Biochemist: The starting design is a 64-residue minibinder: SLEALRRLAERLIARMEERYGELSAEFKARLRVAMEAYIQRPDASPGALAEAFWEFFNEWNKRQ

Its target is an OTU protein from Kickxellaceae, or possibly one domain of it: MSDLKETTLSELEARHRKEKKELIAQISSLKRTVAKGDKRKKKEVTAEIEGLNKQLNERHDSELKQLNSTVEQPLESPLQQHQAQETDNTRTETPVSLLNHADVDANDLPLDQVTGGLYGVGAAAKRSSGKKNKAKTRLQRRAEELKRMQDEAEDEAQDMVDMAAVESEAMNKLATSAGLCVMDIRPDGHCLYSAFADQINTYHSQSTSYMEMRKRAAEYMRNHSDDFFPFMVHDNGDMFDSSDFDNYCNRIENTADWGGQQEITALSHALKLPVHIYQTDAPVLRIGEEIYDATDPIRLSYHRHAYGLGEHYNSLHKTA

Here is the predicted structure of the unmutated complex.
């Protein structure tokens, strides 16, 4: 297999891991809407969670099949992949089993993705093959191992939810002390751009979207490549060339790749607005403030553990 | 690995000097200390290191 094909597959798999982590965060948010003892709401949320898992699994399977039949292209976003890899010690790779009805057969354990935290998939796979055992005994061992992996994944997902709750409380306190409140943004790859759009729509008398924010960021970066391109790297540590940068800008504009500080800087310049990023464990990050001045800077909150997964951006509104 | 991340940090420094000329020894020393702090984090990655380096580049550029 060529190095280019392996790189493209690696990028797709990294994006799939990130999207699964985003789904876990979304599911955690949905679970929080269920009041204790509200059986009707619990049923509704459970059904919604099952639908979300099914949709994601179907799309990921389709994308893998399509990649196997098409040309090599890097799917990797250096900034997004870089951060996703930091959270990619991969407890979430088996939440598909945890969050899904678990289409994982015993035979699927090696790919597994029974990412309910089973990236000790090799241990699970040991149960998959022996002709030395009776079929019932082999099936029983497979079932027991699958259950164990699902239980471990559920425990890990709960730990991530607990960390997110602690961070969320700290962020709400920080925002309140600054006269602000957190406005939740959907925890997906567009979250940075959706948060920017919310700020523009709320405080700058415009009607815009995350798609327009992606376009503006990519356009600025293309037109100012000398300010960005020299410092961008692939997940494997290789530095970008001009073609890599062009592909990166295309991904920023046209995909659900997560954005980071480079895109925030690009948007500050494209919009001619300062950007303030609130963090619970660091001072407010102020971008573009030496150049631009505004009554209403873009105000975002940055969450490292949102919904137990990875970095996330929310919008901050002034309190009445 | 730690050693791969250290090599990346040095390549980024070299790339910066290619584009902007020789950097002061003092700035490079500060930069290396900051990059090593990132490299030692359990969640270190090439992308995280490059983003941290980009922050230092912006600070340096601002003072030019």
């Amino acid at each position: 297999m060529s190095d280019l094909k392996e790189t493209t597959l690696s990028e797709l798999e990294a994006r799939h891991r990130k999207e699964k982590k985003e789904l876990i965060a979304q599911i955690s948010s949905l679970k929080r809407t269920v009041a204790k003892g509200d059986k009707r709401k619990k049923k509704e949320v459970t059904a919604e969670i099952e639908g979300l898992n099914k949709q994601l699994n179907e799309r990921h399977d389709s994308e893998l099949k399509q990649l196997n039949s098409t040309v090599e292209q890097p799917l990797e976003s250096p900034l997004q992949q870089h951060q996703a890899q930091e959270t990619d010690n991969t407890r979430t790779e088996t939440p598909v089993s945890l969050l899904n009805h678990a289409d994982v057969d015993a035979n699927d354990l090696p790919l597994d993705q029974v990412t309910g935290g089973l990236y000790g998939v090799g241990a699970a796979a040991k149960r998959s093959s022996g002709k030395k055992n009776k079929a019932k005994t082999r099936l029983q061992r497979r079932a027991e191992e699958l259950k164990r992996m699902q239980d471990e994944a559920e425990d890990e997902a709960q730990d991530m939810v607990d960390m997110a709750a602690v961070e969320s409380e700290a962020m709400n306190k920080l925002a309140t002390s600054a006269g602000l409140c957190v406005m939740d943004i959907r925890p997906d790859g567009h979250c940075l751009y959706s948060a920017f759009a919310d700020q523009i729509n709320t405080y700058h008398s415009q009607s815009t979207s995350y798609m327009e924010m992606r376009k503006r960021a990519a356009e600025y970066m293309r037109n100012h490549s000398d300010d960005f391109f020299p410092f961008m790297v692939h997940d494997n540590g290789d530095m970008f060339d001009s073609s890599d940068f062009d592909n990166y800008c295309n991904r920023i504009e046209n995909t659900a790749d997560w954005g980071g500080q480079q895109e925030i800087t690009a948007l500050s310049h494209a919009l001619k607005l300062p950007v303030h990023i609130y963090q619970t464990d660091a001072p407010v990050l102020r971008i573009g403030e030496e150049i631009y001045d505004a009554t209403d800077p873009i105000r975002l909150s940055y969450h490292r553990h949102a919904y137990g997964l990875g970095e996330h951006y929310n919008s901050l509104h002034k309190t009445a | 690995s730690l050693e791969a991340l250290r090599r990346l940090a040095e390549r980024l420094i070299a790339r910066m000097e290619e584009r902007y000329g020789e950097l002061s020894a003092e700035f490079k020393a500060r930069l290396r200390v900051a990059m090593e702090a990132y490299i030692q984090r359990p969640d270190a990655s090439p992308g995280a290191l490059a983003e941290a380096f980009w922050e230092f580049f912006n600070e340096w550029n601002k003072r030019q």

How does the binder sit?

Structural biologist: It has no reliably predicted position on the target. Every structure and effect on binding here is a computed estimate, presumably reasonable, rather than a measurement.

Biochemist: Does the L49G mutant gain or lose affinity relative to the start?

Structural biologist: It is predicted to lose affinity, so the start remains the running best. Neither version docks convincingly, so contacts cannot explain the loss. Replacing the binder's Leu49 with flexible glycine may destabilize helix 3, where it sits.

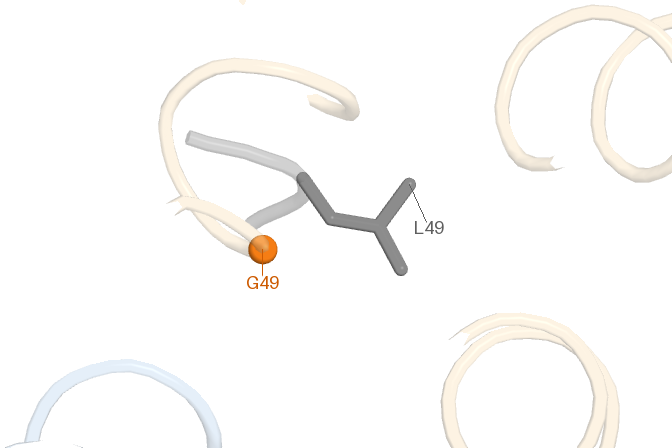
L49G, with the old binder laid onto the new pose, the old side chain gray and the new orange; target residues, blue in close-ups, are too distant to draw. Each close-up shows one of several predicted models, with close polar atoms joined by dashes; some don't hold up in repeat predictions, and the text doesn't count them.

Biochemist: A colleague thinks G47R binds more poorly than the running best. Is that so?

Structural biologist: No, it is predicted to bind more strongly, and it is carried forward. The binder now takes a definite position, with its Arg47, early in helix 3, forming a salt bridge to Asp235 in a target loop. Glycine offers that acidic side chain no partner, so the charge pair plausibly helps locate the helix.

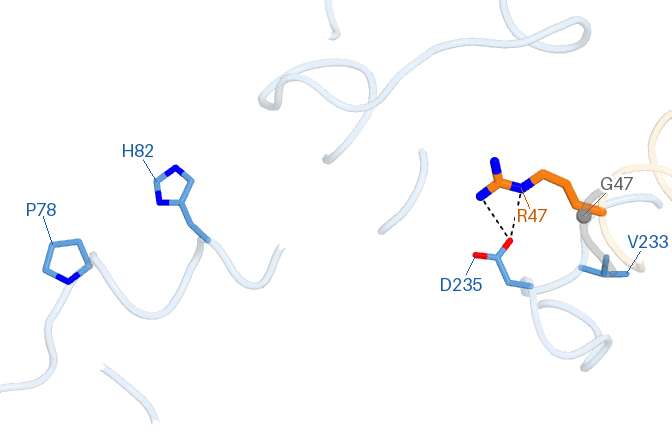
G47R with target residues Pro78, His82, Val233 and Asp235.

Biochemist: What is the verdict on R15Y?

Structural biologist: Strongly detrimental in the prediction, so Arg15 stays. From binder helix 1, it rests against the target's Pro230 and Met239, whereas the tyrosine mutant cannot be placed with confidence. A rigid ring may fit poorly where arginine's long, flexible chain can follow the nonpolar surface.

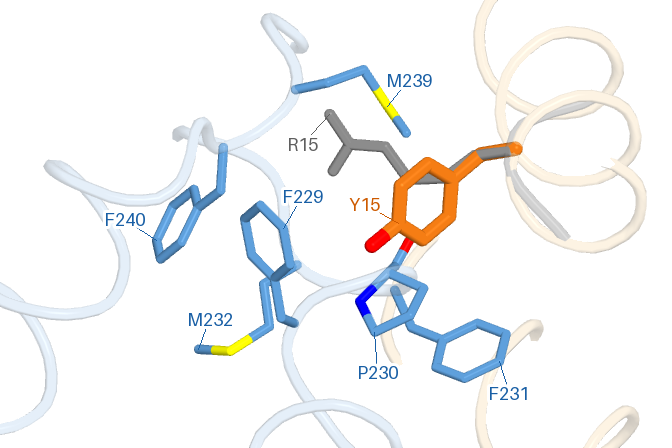
R15Y laid onto the earlier pose, with target residues including Pro230, Met239 and Phe240.

Biochemist: Are P46R and K62L together likely to hurt the interaction?

Structural biologist: Yes, they are expected to hurt it badly, and neither is kept. In binder helix 3, Pro46 nestles against the target's Asp235, Asn236 and Gly237, while Lys62 forms a salt bridge with the target's Glu290. The mutant has no dependable placement. Losing the compact ring, the positive charge at 62, or both could be responsible.

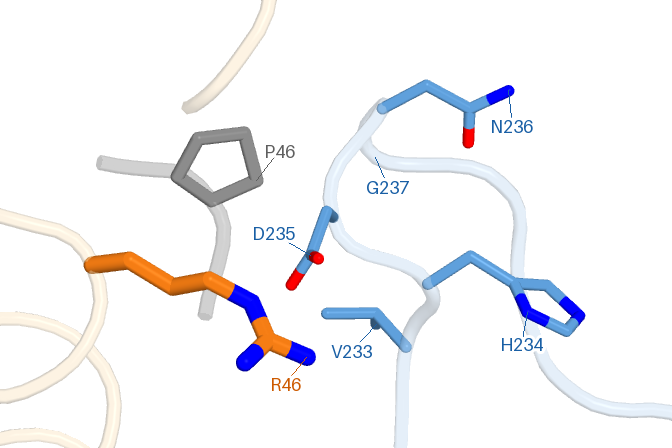
P46R laid onto the earlier pose, with target residues Val233 through Gly237.

Biochemist: Is the binder worse after F57W?

Structural biologist: No, its modelled binding is far better, and Trp57 joins the running best. Both the old and new rings on helix 3 lie against Phe231, in a target helix. The partner is unchanged, but tryptophan's broader ring may cover that hydrophobic side chain more fully.

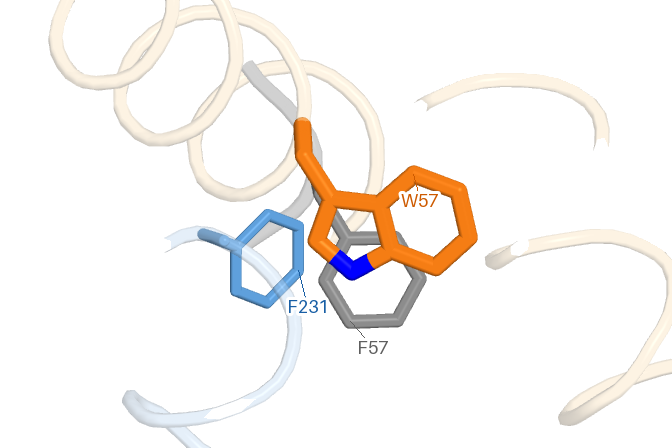
F57W with target residue Phe231.

Biochemist: Does R15M gain or lose affinity?

Structural biologist: It loses a great deal of predicted affinity and is dropped. The binder's Arg15 lies along the target's Pro230 and Met239, but with methionine the placement becomes uncertain. Since flexible methionine fails as tyrosine does, a nonpolar chain seems insufficient; arginine's charged, hydrogen-bonding tip probably matters too.

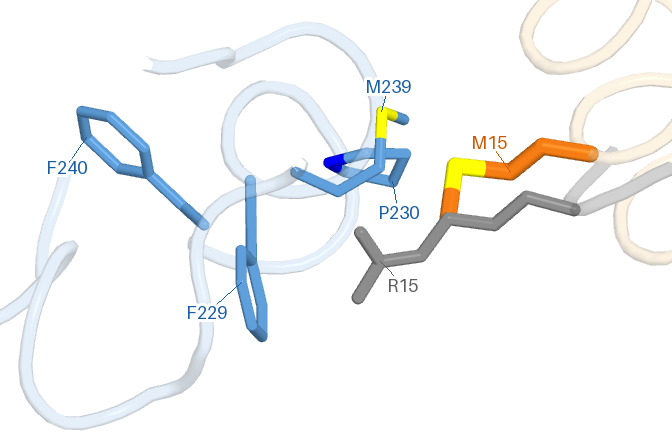
R15M with target residues Phe229, Pro230, Met239 and Phe240.

Biochemist: My colleague expects A50G to weaken binding. Do you agree?

Structural biologist: No, computed binding is stronger, so Gly50 is kept. Ala50 in binder helix 3 presses on the target's Val233, while glycine only grazes Val233 and Phe231. Elsewhere, binder Leu12 gains target Val233, and binder Arg19 gains target Phe229. The binder's Arg11 loses its hydrogen bond to the target's Gly237 backbone, and its Met16 and Pro46 leave target Pro230 and Asn236, respectively. Removing the methyl group may let the helices settle more favorably.

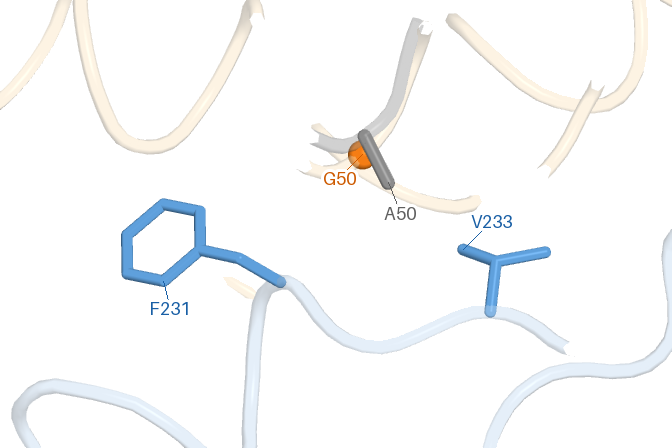
A50G, the old binder laid onto the new pose, with target residues Phe231 and Val233.

Biochemist: Your verdict on A48G?

Structural biologist: Beneficial, by prediction, and it is carried forward. Neither alanine nor glycine at this helix 3 position keeps a consistent contact with the target, and the binder's Arg19 loses its packing against target Phe229. The contacts do not explain this gain.

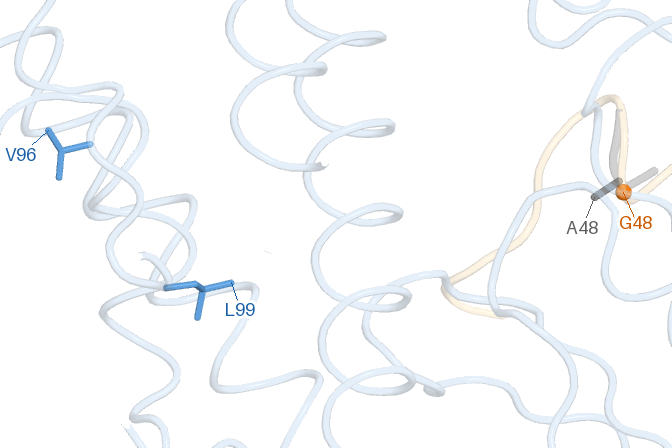
A48G with target residues Val96 and Leu99.

Biochemist: Would L12M with G50A hurt the interaction?

Structural biologist: Yes, the pair is predicted to hurt it, so Leu12 and Gly50 stay. In helix 1, methionine keeps leucine's contact with target Met239 and adds Phe231, while the binder's Ala50 again meets target Val233. Binder Leu8 and Arg11 gain contacts with target Gly237, and binder Arg47 gains packing against target Asp235. However, the binder's Trp54 loses its hydrogen bond to the target's Asp227 backbone. Undoing the helpful glycine may contribute, but the two effects cannot be separated here.

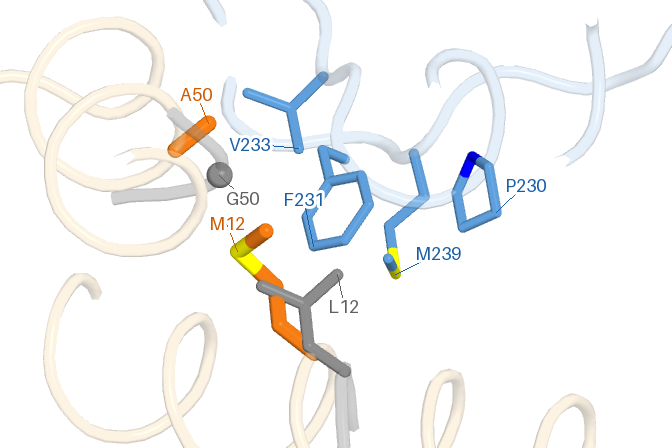
L12M and G50A with target residues Pro230, Phe231, Val233 and Met239.

Biochemist: Does F53T make a worse binder than the running best?

Structural biologist: No, it is modelled to bind better, and Thr53 is adopted. Like phenylalanine, threonine on helix 3 touches the target's Phe231, but the binder shifts. Its Leu12 and Tyr20 now reach that same ring, and its Arg19 regains target Phe229. The smaller side chain may make room for helix 1 to close in.

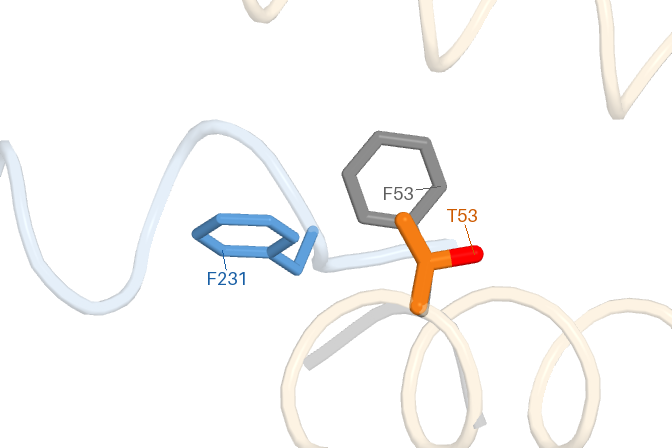
F53T, the old binder laid onto the new pose, with target residue Phe231.

Biochemist: Do R19T and E55K together raise or lower affinity?

Structural biologist: They raise predicted affinity, and both are kept. Arg19 in binder helix 1 makes a salt bridge with target Asp226 and leans on Phe229 and Pro230; threonine simply packs against Asp226 and Pro230. The binder shifts, bringing its Tyr20 against Asp226 too. In helix 3, both Glu55 and Lys55 merely brush target Gln261. A shorter residue 19 may allow a closer approach, or the charge reversal may help, but neither mutation can take the credit alone.

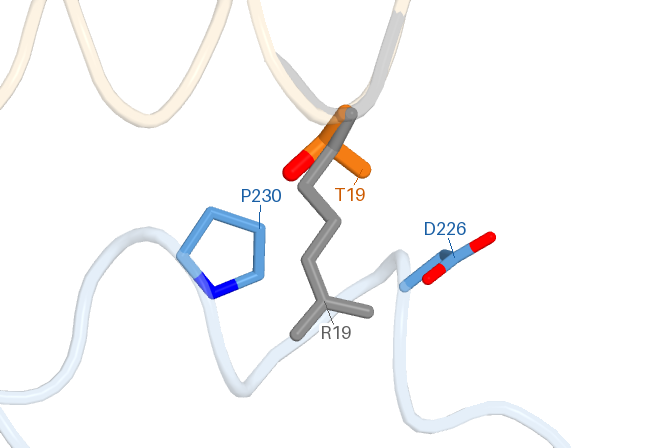
R19T, the old binder laid onto the new pose, with target residues Asp226 and Pro230.

Biochemist: Does T19S bind more poorly, as my colleague suspects?

Structural biologist: No, predicted binding is comparable, and Thr19 stays. Serine, lacking threonine's methyl group, keeps the target's Pro230 but lets go of Asp226. Binder Tyr20 picks up target Pro230, while binder Leu8 loses target Met239. These exchanges may roughly cancel.

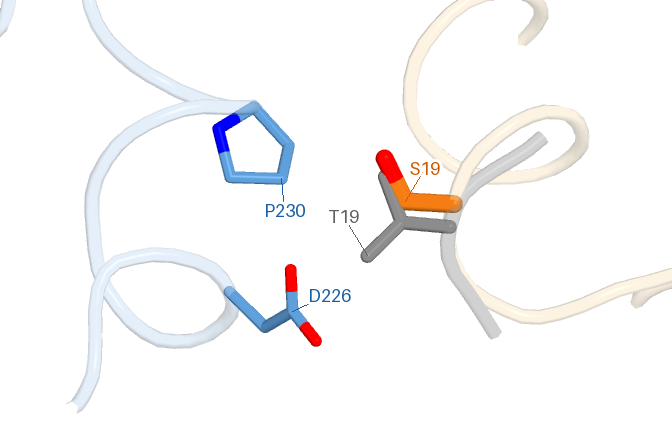
T19S with target residues Asp226 and Pro230.

Biochemist: And the verdict on E51P?

Structural biologist: Severely detrimental to computed binding, so it is discarded. The binder's Glu51 only skims the target's Phe231, yet the mutant has no trustworthy docking position. Proline lacks a backbone amide hydrogen and tends to kink helices, so it probably distorts helix 3.

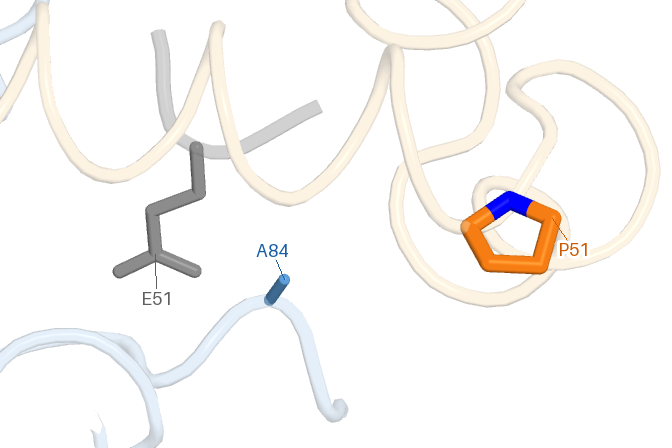
E51P laid onto the earlier pose, with target residue Ala84.

Biochemist: Is E51N likely to hurt the interaction?

Structural biologist: No, binding is expected to stay about the same, and Glu51 remains. Asparagine retains the faint contact with target Phe231 and adds an equally faint one with Gln262. That suggests proline's penalty comes from the backbone rather than the lost charge.

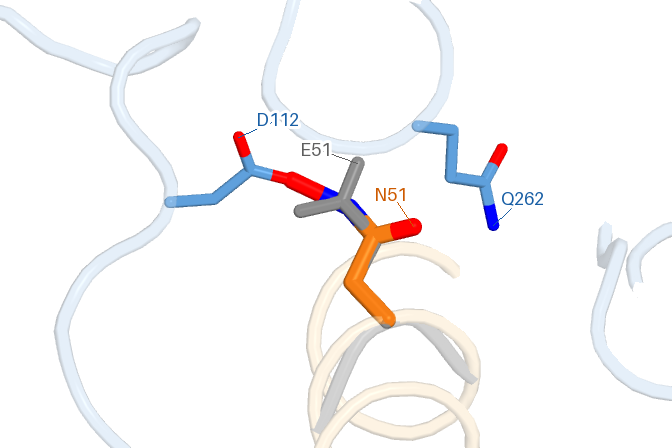
E51N, the old binder laid onto the new pose, with target residues Asp112 and Gln262.

Biochemist: Is the binder worse with R47T?

Structural biologist: No, it is modelled to bind about equally, so Arg47 stays. Threonine replaces the salt bridge to target Asp235 with hydrogen bonds to that residue and the target's Val233 backbone. The binder's Lys62 also gains a hydrogen bond to the backbone of target Arg286. Neutral polar contacts can apparently stand in for the charge pair.

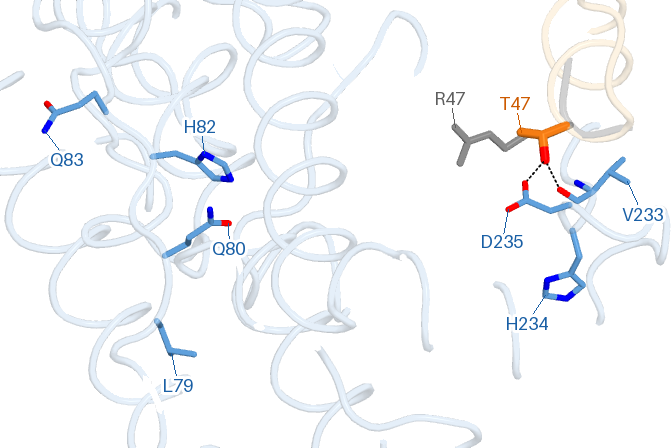
R47T with target residues including Val233, His234 and Asp235.

Biochemist: Does R47W with T53M gain or lose affinity?

Structural biologist: Neither, in the prediction, so the running best is unchanged. Tryptophan gives up the salt bridge to target Asp235 and lies against the target's Met232, Phe240 and Tyr248. The binder's Met53, like threonine, contacts target Phe231. Binder Leu12 gains target Val233, while binder Leu8 loses target Met239. Hydrophobic packing may offset the lost salt bridge, though neither mutation is seen alone.

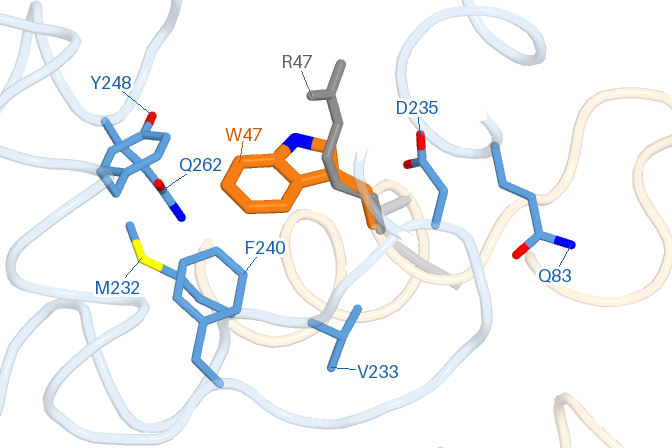
R47W with target residues including Met232, Asp235, Phe240 and Tyr248.

Biochemist: Which design ranks best overall?

Structural biologist: The one carrying R19T, G47R, A48G, A50G, F53T, E55K and F57W: SLEALRRLAERLIARMEETYGELSAEFKARLRVAMEAYIQRPDASPRGLGEATWKFWNEWNKRQ

Its predicted binding is far better than the start's, and its interface is modelled with confidence.

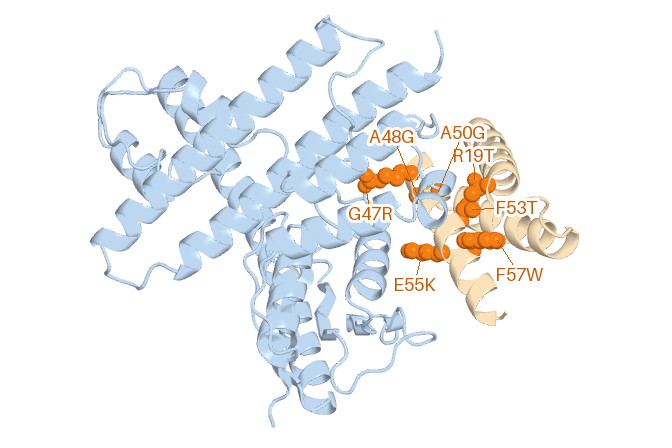
The whole final complex, target pale blue and binder pale orange, with side chains that differ from the start as orange spheres.

Biochemist: What does this target want from a binder?

Structural biologist: The predictions favor enclosing the target's Phe231 with the binder's Leu12, Met16, Tyr20, Thr53, Trp54 and Trp57. They prefer tryptophan at 57 and threonine at 53 over phenylalanine, and glycine over alanine at 48 and 50. Binder Leu8, Arg11, Leu12 and Arg15 cover target Met239, while binder Arg15, Tyr20 and Trp54 hydrogen-bond to the target backbone at Phe240, Asp226 and Asp227, respectively.

At the edges, they favor arginine or threonine at binder position 47 to engage target Asp235, and accept threonine or serine at 19. They argue against replacing the binder's Arg15, changing its Pro46 and Lys62 together, pairing Met12 with Ala50, or putting glycine at 49 or proline at 51.